# Minibinder mutations against a PAS fold-3 domain-containing protein

The target was a PAS fold-3 domain-containing protein from Hyphomicrobiales.

Target sequence: MKPDGAVFMTSATEHGRNMHMRYPPIDGFWTWDIKRDRVYGDANLSDYFGLTLDEFSHGASLERWMQSIDRDDRPRVRLAIRKAIERRSGFREVYRVRSEKMGLRKILAVGQCYVDEVGEAALYPGWFVDLTKDAACEEQALREIHNHVGQAKDIAQAIGHDMLSYLLDNIEEEVEQRLDGRLRRRRSS

Starting binder sequence: MRRRYLKIFLKELEEGSEEQKAKPAQSLVAAVKAGFIDIDPGDPTADKLIEALEDLAQATKDPERRRIYADAAQFLRSLKEEQERRRRRR

The two are predicted to dock like this:
């Protein structure tokens, strides 16, 4: 007989779960020298953010890094960075970056603020994970859920079960909102 | 000098609960991989960082944090060895 379908799907599900892992495999690294306003990164980060060799070698301002971020994500990311500095706290945001080499990529970016000896914000190292495969996997799963909920709703309506019809309609609306939000973010890219 | 930042990470790795130490371990690796901080072969702070990470990897009960500490320690040790070889060849 065929193997358990759960085993066959496990590797795709594990791959698509990077957004929710505490410590997913890291795709690239940065460090922000806050006082000098210079962001340094490894080669992968440079590729994702579309840095020139000169920018990679000397670091780039935070504003230059913001310009590689998808226009629709910039206000939210800018606010999150400002709050992280003010609070001397961690940063954890999902946003899209674009470069000629990598195209449009959805990343999870994580960082932490460190202070100097007098307590002033000085250093902001961090890392990122490319979630582009995870987003497609989540979109496909939401589409499957939507299909099953729609079928269940049709059955509940056919038997006249008002409470089940009401609950399933609310679930369908929630899934539709999540799918619509994901499509808008992808099209804005 | 950027190397004083190594002592900040050492403090973070030595103080507080083990649960809170994966972030400074990843932050240290990020600062080194981003090219912001170098590891000198003779720097005793670098040796203490590597030892602290190895101790954390052995002590933690969380497999994900164990991997983070072990990988960080291995990375720093390999980098230190590579830089020592470059100095001898110059």
């Amino acid at each position: 007989m065929k193997p358990d379908g759960a085993v066959f799907m496990t590797s795709a599900t594990e791959h698509g779960r990077n957004m929710h892992m505490r410590y997913p495999p890291i795709d690239g690294f940065w460090t922000w020298d806050i006082k000098r306003d210079r962001v340094y990164g490894d080669a992968n980060l440079s590729d994702y953010f579309g840095l020139t060799l000169d920018e990679f070698s000397h670091g780039a301002s935070l504003e230059r890094w913001m310009q590689s971020i998808d226009r629709d994500d910039r206000p939210r990311v800018r606010l999150a960075i400002r709050k992280a500095i003010e609070r001397r706290s961690g940063f954890r945001e999902v946003y899209r970056v674009r470069s000629e080499k990598m195209g449009l990529r959805k990343i999870l970016a994580v960082g932490q603020c460190y202070v100097d000896e007098v307590g002033e914000a000085a250093l902001y190292p961090g890392w990122f994970v490319d979630l582009t495969k995870d987003a497609a996997c989540e979109e496909q799963a939401l589409r499957e859920i939507h299909n099953h909920v729609g079928q269940a709703k049709d059955i509940a309506q056919a038997i006249g079960h008002d409470m089940l019809s009401y609950l399933l309609d609310n679930i369908e609306e929630e899934v539709e909102q999540r799918l619509d939000g994901r499509l808008r973010r992808r099209r804005s890219s | 000098m950027r190397r004083r930042y190594l002592k900040i990470f050492l403090k973070e790795l030595e103080e507080g609960s083990e649960e809170q130490k994966a972030k400074p371990a990843q932050s240290l690796v990020a600062a080194v991989k981003a090219g912001f901080i170098d590891i000198d072969p003779g720097d005793p702070t670098a040796d203490k960082l590597i030892e602290a990470l190895e101790d954390l990897a052995q002590a933690t009960k969380d497999p994900e944090r164990r991997r983070i500490y072990a990988d960080a320690a291995q990375f720093l040790r390999s980098l230190k060895e590579e830089q020592e070889r470059r100095r001898r060849r110059r």

Every structure and effect on binding described here was computed rather than measured.

## Helices 1 and 2 against the target's strands

### Design 1

Once p.Ala31Val was made in binder helix 2, the predicted interaction with the target was strengthened. Alanine had only grazed target Thr31 and Pro125, whereas valine rested against Pro125, probably filling a small hydrophobic gap. Binder Ala30 also gained a backbone hydrogen bond to target Thr31, and binder Glu12 traded packing for a hydrogen bond with target Tyr114. This became the running best.

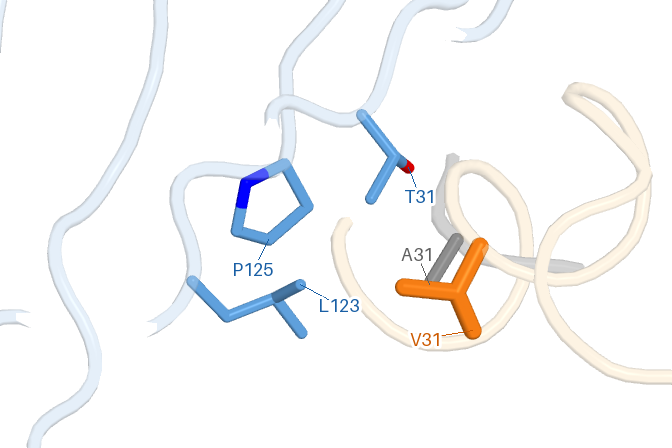
Binder p.Ala31Val, with the old side chain in gray, the new one in orange, and target Thr31, Leu123 and Pro125 in blue. In every panel, a dashed line is a polar contact in that particular model; some don't hold up in repeat predictions, and the text doesn't count them.

### Design 2

The variant with p.Ser27Val, p.Val31Ala and p.Lys33Gln was predicted to engage the target far less strongly than the running best. Binder Ser27 had hydrogen-bonded to target Tyr114, while binder Val31 and Lys33 had lain against target Pro125 and Phe29, respectively. The variant could not be placed reliably, so its contacts were unknown and no single mutation could be blamed.

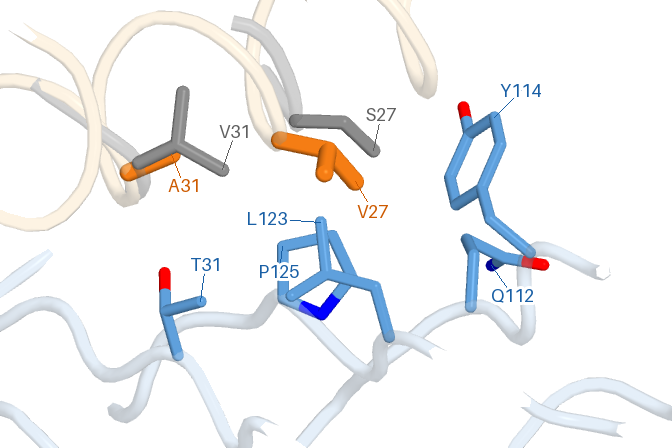
Binder p.Ser27Val and p.Val31Ala, overlaid on the earlier pose near target Tyr114, Leu123 and Pro125.

### Design 3

With p.Tyr5Phe and p.Ser27Val, the binder was computed to bind far less tightly than the running best. Again, no dependable pose emerged. Each mutation removed a hydroxyl, one beside target Leu123 and the other bonded to target Tyr114. Sharing p.Ser27Val with the previous design suggested that a branched, nonpolar side chain fitted poorly there, though it was never tested alone.

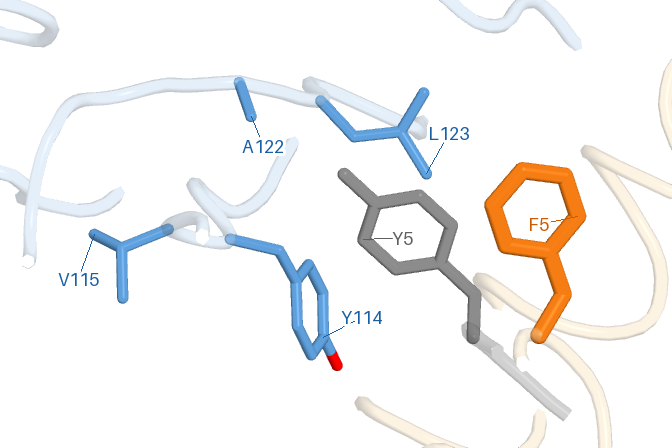
Binder p.Tyr5Phe, overlaid on the earlier pose near target Tyr114, Val115, Ala122 and Leu123.

## Helix 2, its adjoining loop and helix 4

### Design 4

When p.Ala34Ile, p.Phe36Ser and p.Arg67Trp were introduced, predicted binding weakened greatly. In the binder's loop, Phe36 had covered target Thr31, Asp33, Tyr40 and Leu123, but serine scarcely reached that surface. Binder Ile34 touched more of the target than alanine had, binder Trp67 found no stable partner, and the pose shifted. Losing the aromatic ring at position 36 was a plausible cause, although crowding by isoleucine could have contributed.

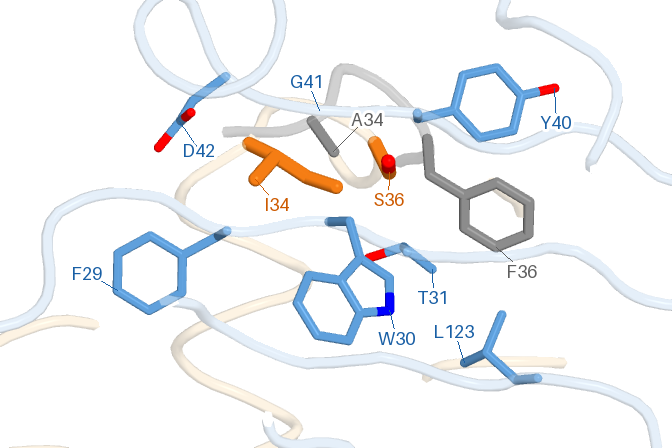
Binder p.Ala34Ile and p.Phe36Ser beside target Phe29, Trp30, Thr31, Tyr40 and Leu123.

### Design 5

Modelled in complex with the target, the p.Arg67Gly variant seemed no different in binding from the running best. The helix 4 arginine had only brushed target Tyr23, and glycine only brushed target Arg22, so the long side chain apparently contributed little. Some contacts elsewhere lapsed without evident cost. The mutation was not kept.

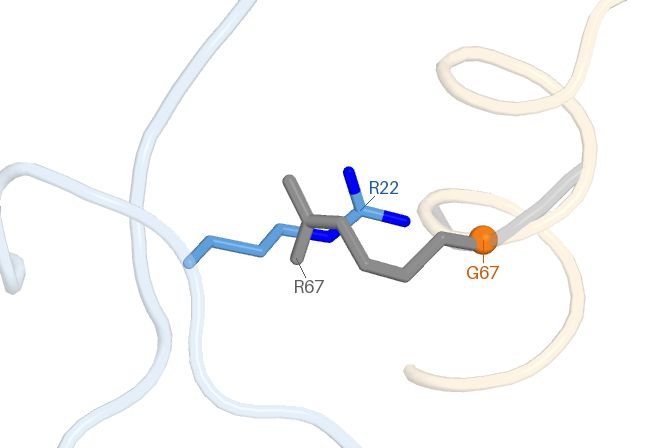
Binder p.Arg67Gly near target Arg22, with the old binder overlaid on the new pose.

### Design 6

Once p.Ala22Glu and p.Val31Phe were made, the predicted interaction was severely undermined. Binder Ala22 had lacked a steady contact, while binder Val31 had sat against target Pro125. A space suited to valine may have been too small for a phenyl ring, but with two mutations and no reliable pose, this remained an inference.

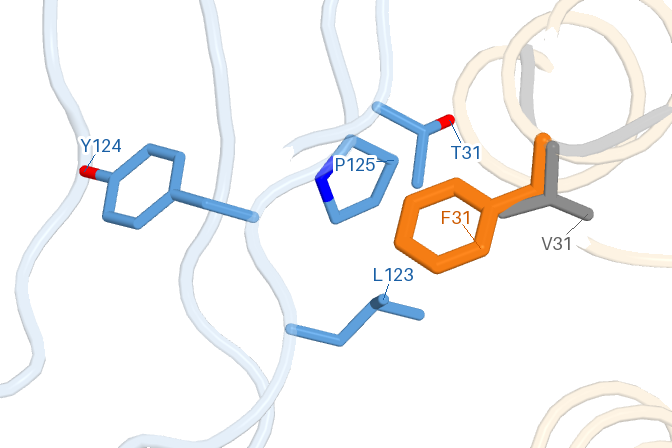
Binder p.Val31Phe, overlaid on the earlier pose near target Thr31, Leu123, Tyr124 and Pro125.

## Around target Tyr23 and Tyr114

### Design 7

The variant with p.Arg2Tyr, p.Tyr5Met and p.Glu64Trp engaged the target much less strongly than the running best in the prediction. Binder position 2 lost its hydrogen bond to target Tyr40. Binder Met5 kept the contact with target Leu123 and added Tyr114, while binder Trp64 kept target Tyr23 but lost Arg22. The pose moved as well. Removing polar partners for target Tyr40 and Arg22 may have mattered, but the effects could not be separated.

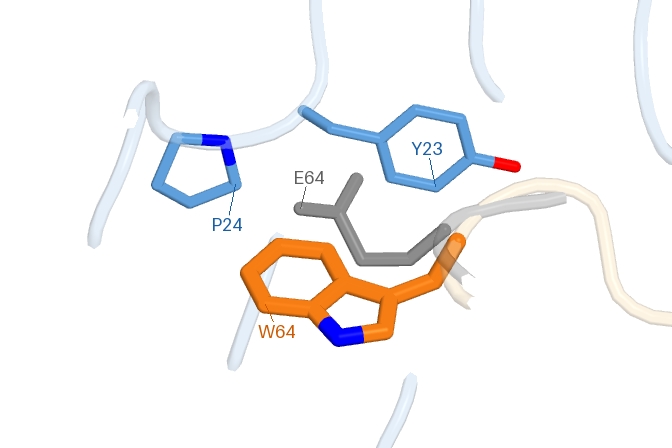
Binder p.Glu64Trp near target Tyr23 and Pro24, with the old binder overlaid on the new pose.

### Design 8

With p.Gln26Met, p.Lys33Ser and p.Arg65Ala, the binder was predicted to bind more tightly than the running best. Binder Gln26 had touched and hydrogen-bonded to target Trp127. Methionine spread across target Tyr23, Ile26 and Trp127, a hydrophobic patch likely to suit its flexible, nonpolar chain. Binder Ser33 gave up most of lysine's contact with target Phe29. Binder Ala65 settled against target Tyr23, and removing the arginine may have eased repulsion from target Arg22.

The pose shifted and binder Ser27 lost its hydrogen bond to target Tyr114, so that bond alone was unlikely to explain designs 2 and 3. All three mutations were carried forward, with their individual contributions unknown.

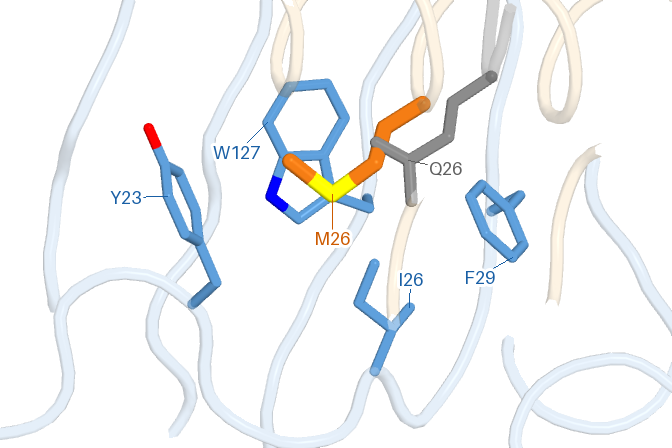
Binder p.Gln26Met among target Tyr23, Ile26, Phe29 and Trp127.

### Design 9

When p.Phe9Tyr was introduced into helix 1, predicted binding weakened. Either ring lay against target Tyr114, but the added hydroxyl gained no hydrogen bond to the target and may have been costly to bury. Elsewhere, binder Val29 and Asp71 lost contact with target Phe8, and binder Phe36 with target Thr31. Phenylalanine was retained.

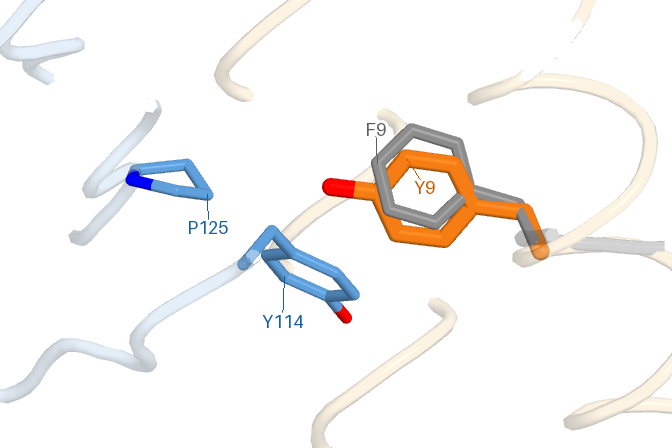
Binder p.Phe9Tyr beside target Tyr114 and Pro125.

### Design 10

The p.Ala65Glu variant, modelled with the target, appeared to bind about as well as the running best. Glutamate preserved the contact with target Tyr23 and added a salt bridge to target Arg22. The cost of desolvating the charges may have offset this, as may the lost packing of binder Glu12 on target Tyr114 and binder Lys23 on target Trp127. Alanine stayed.

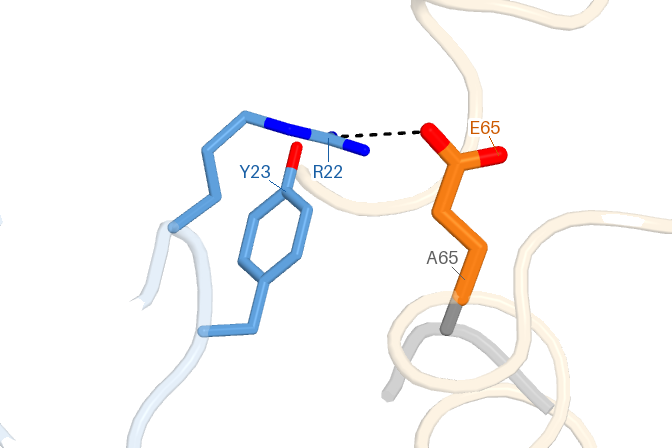
Binder p.Ala65Glu beside target Arg22 and Tyr23.

## Along helix 2

### Design 11

Once p.Ala22Glu and p.Ala34Thr were made, the computed interaction was strengthened. Binder Glu22 kept alanine's contact with target Tyr23 and formed a salt bridge with target Arg22. At the other end of the helix, where alanine had been making only glancing contacts, binder Thr34 nestled against target Phe29, Trp30, Tyr40 and Gly41 and hydrogen-bonded to target Thr31. The bond from binder Ser27 to target Tyr114 also returned.

Either mutation could have supplied the gain, and both entered the running best. The tolerance of binder Glu22 here pointed to p.Val31Phe as the likelier problem in design 6.

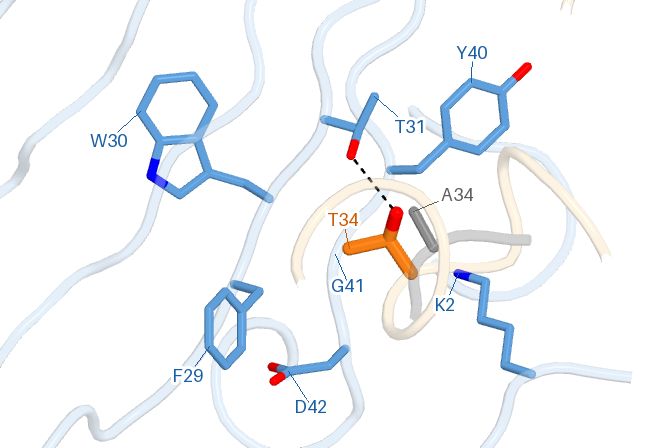
Binder p.Ala34Thr among target Phe29, Trp30, Thr31, Tyr40 and Gly41.

### Design 12

The p.Thr34His variant was predicted to engage the target less strongly than the running best. Histidine retained threonine's partners and added hydrogen bonds to the backbone of target Thr31 and Gly41. However, binder Arg4 lost its salt bridge to target Glu117, binder Ser27 its bond to target Tyr114, and binder Ala30 its contact with target Pro125. The larger ring may have gained local contacts at the expense of the wider fit.

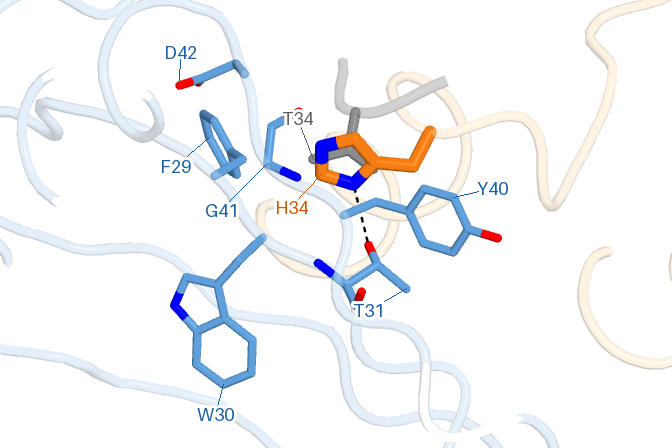
Binder p.Thr34His among target Phe29, Trp30, Thr31, Tyr40 and Gly41.

### Design 13

With p.Ile8Asn, p.Ala30Gln and p.Arg86Gly, the binder was expected to bind far less tightly than the running best. Binder Asn8 lost isoleucine's hold on target Tyr114, while position 86 lost only a faint touch on target Met1. Binder Gln30 added hydrogen bonds to target Gln112 and the Gly126 backbone, but the pose shifted and binder Met26 left target Trp127. Lost hydrophobic contact at position 8 and extra bulk at position 30 were both plausible causes.

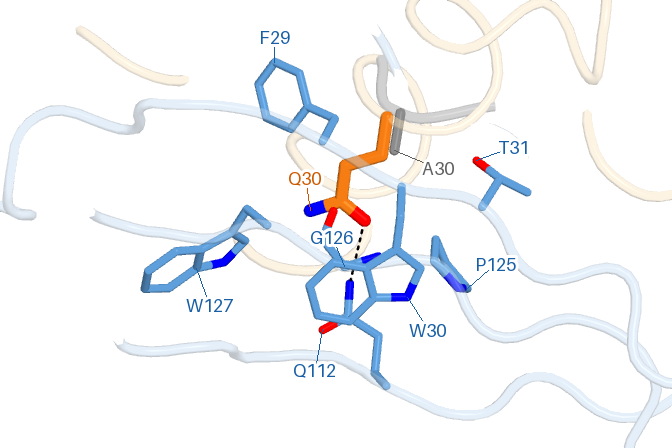
Binder p.Ala30Gln near target Phe29, Thr31, Gln112, Pro125 and Gly126.

## Around target Asp33 and Trp127

### Design 14

When p.Arg2Lys was introduced, predicted binding stayed about the same. The arginine at the start of binder helix 1 had by then only skimmed target Asp33 and Tyr40, and lysine made no lasting contact. Exchanging positive side chains at this loose edge apparently mattered little, and arginine was kept.

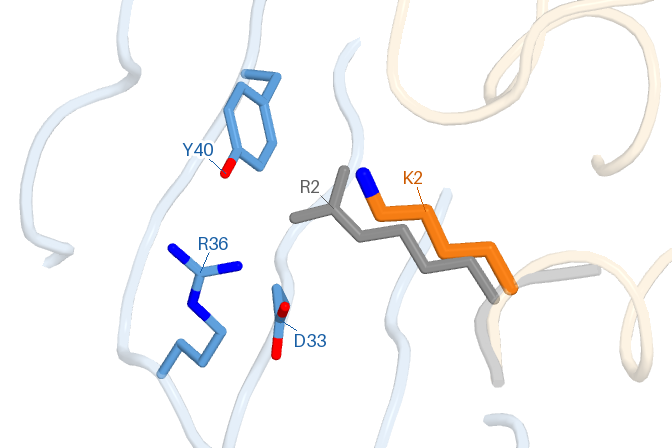
Binder p.Arg2Lys near target Asp33, Arg36 and Tyr40.

### Design 15

Modelled in the complex, the variant with p.Met26Phe and p.Phe36Tyr seemed to bind much like the running best. Binder Phe26 kept target Tyr23, Ile26 and Trp127 but lost Phe29. Binder Tyr36 preserved the loop's packing and added a hydrogen bond to target Asp33. Both sites appeared to accept these rings, although opposing effects could have cancelled. Neither mutation was carried forward.

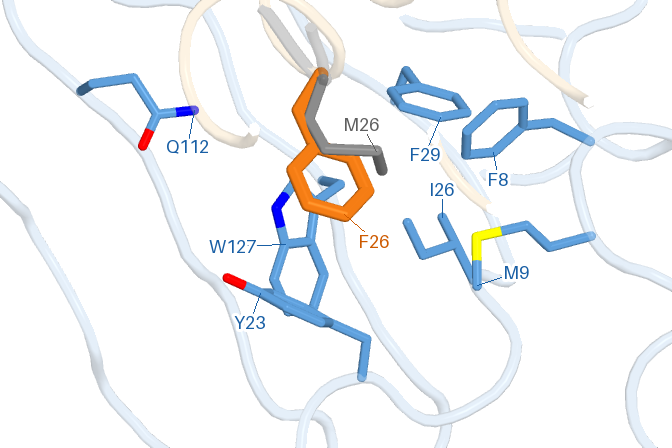
Binder p.Met26Phe among target Tyr23, Ile26, Phe29 and Trp127.

## The whole interface

Design 11 was the best overall, with far better predicted binding than the start and a confidently modelled interface. It carried p.Ala22Glu, p.Gln26Met, p.Ala31Val, p.Lys33Ser, p.Ala34Thr and p.Arg65Ala.

Final binder sequence: MRRRYLKIFLKELEEGSEEQKEKPAMSLVAVVSTGFIDIDPGDPTADKLIEALEDLAQATKDPEARRIYADAAQFLRSLKEEQERRRRRR

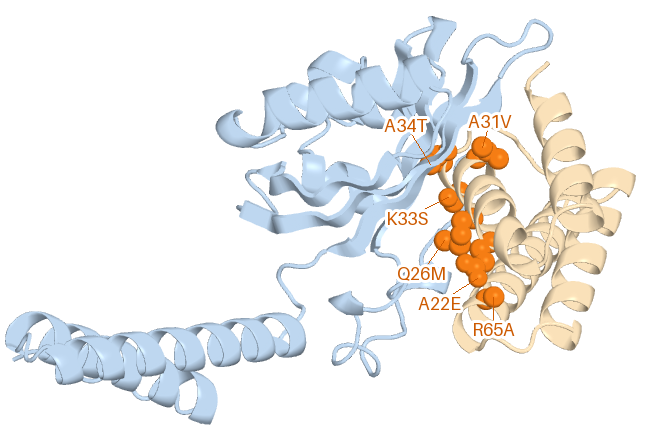
The final complex, with the target in pale blue, the binder in pale orange and side chains that differ from the start as orange spheres.

The predictions favored compact side chains where binder helix 2 crossed the target's strands: Ser27, Ala30, Val31 and Thr34. They favored a larger hydrophobic residue at binder position 26, facing target Tyr23, Ile26 and Trp127, and an aromatic ring at position 36, over target Tyr40 and Leu123. Binder Tyr5, Ile8 and Phe9 supplied hydrophobic packing around target Tyr114. Near target Arg22, the favored binder surface was acidic, with Glu22, Asp62 and Glu64, and no arginine at position 65.

Single mutations argued against tyrosine at binder position 9 and histidine at 34. Combined mutations argued, less directly, against valine at 27, bulk at 30 or 31, and small polar residues at 8 or 36. Extra hydrogen bonds or salt bridges did not reliably improve predicted binding.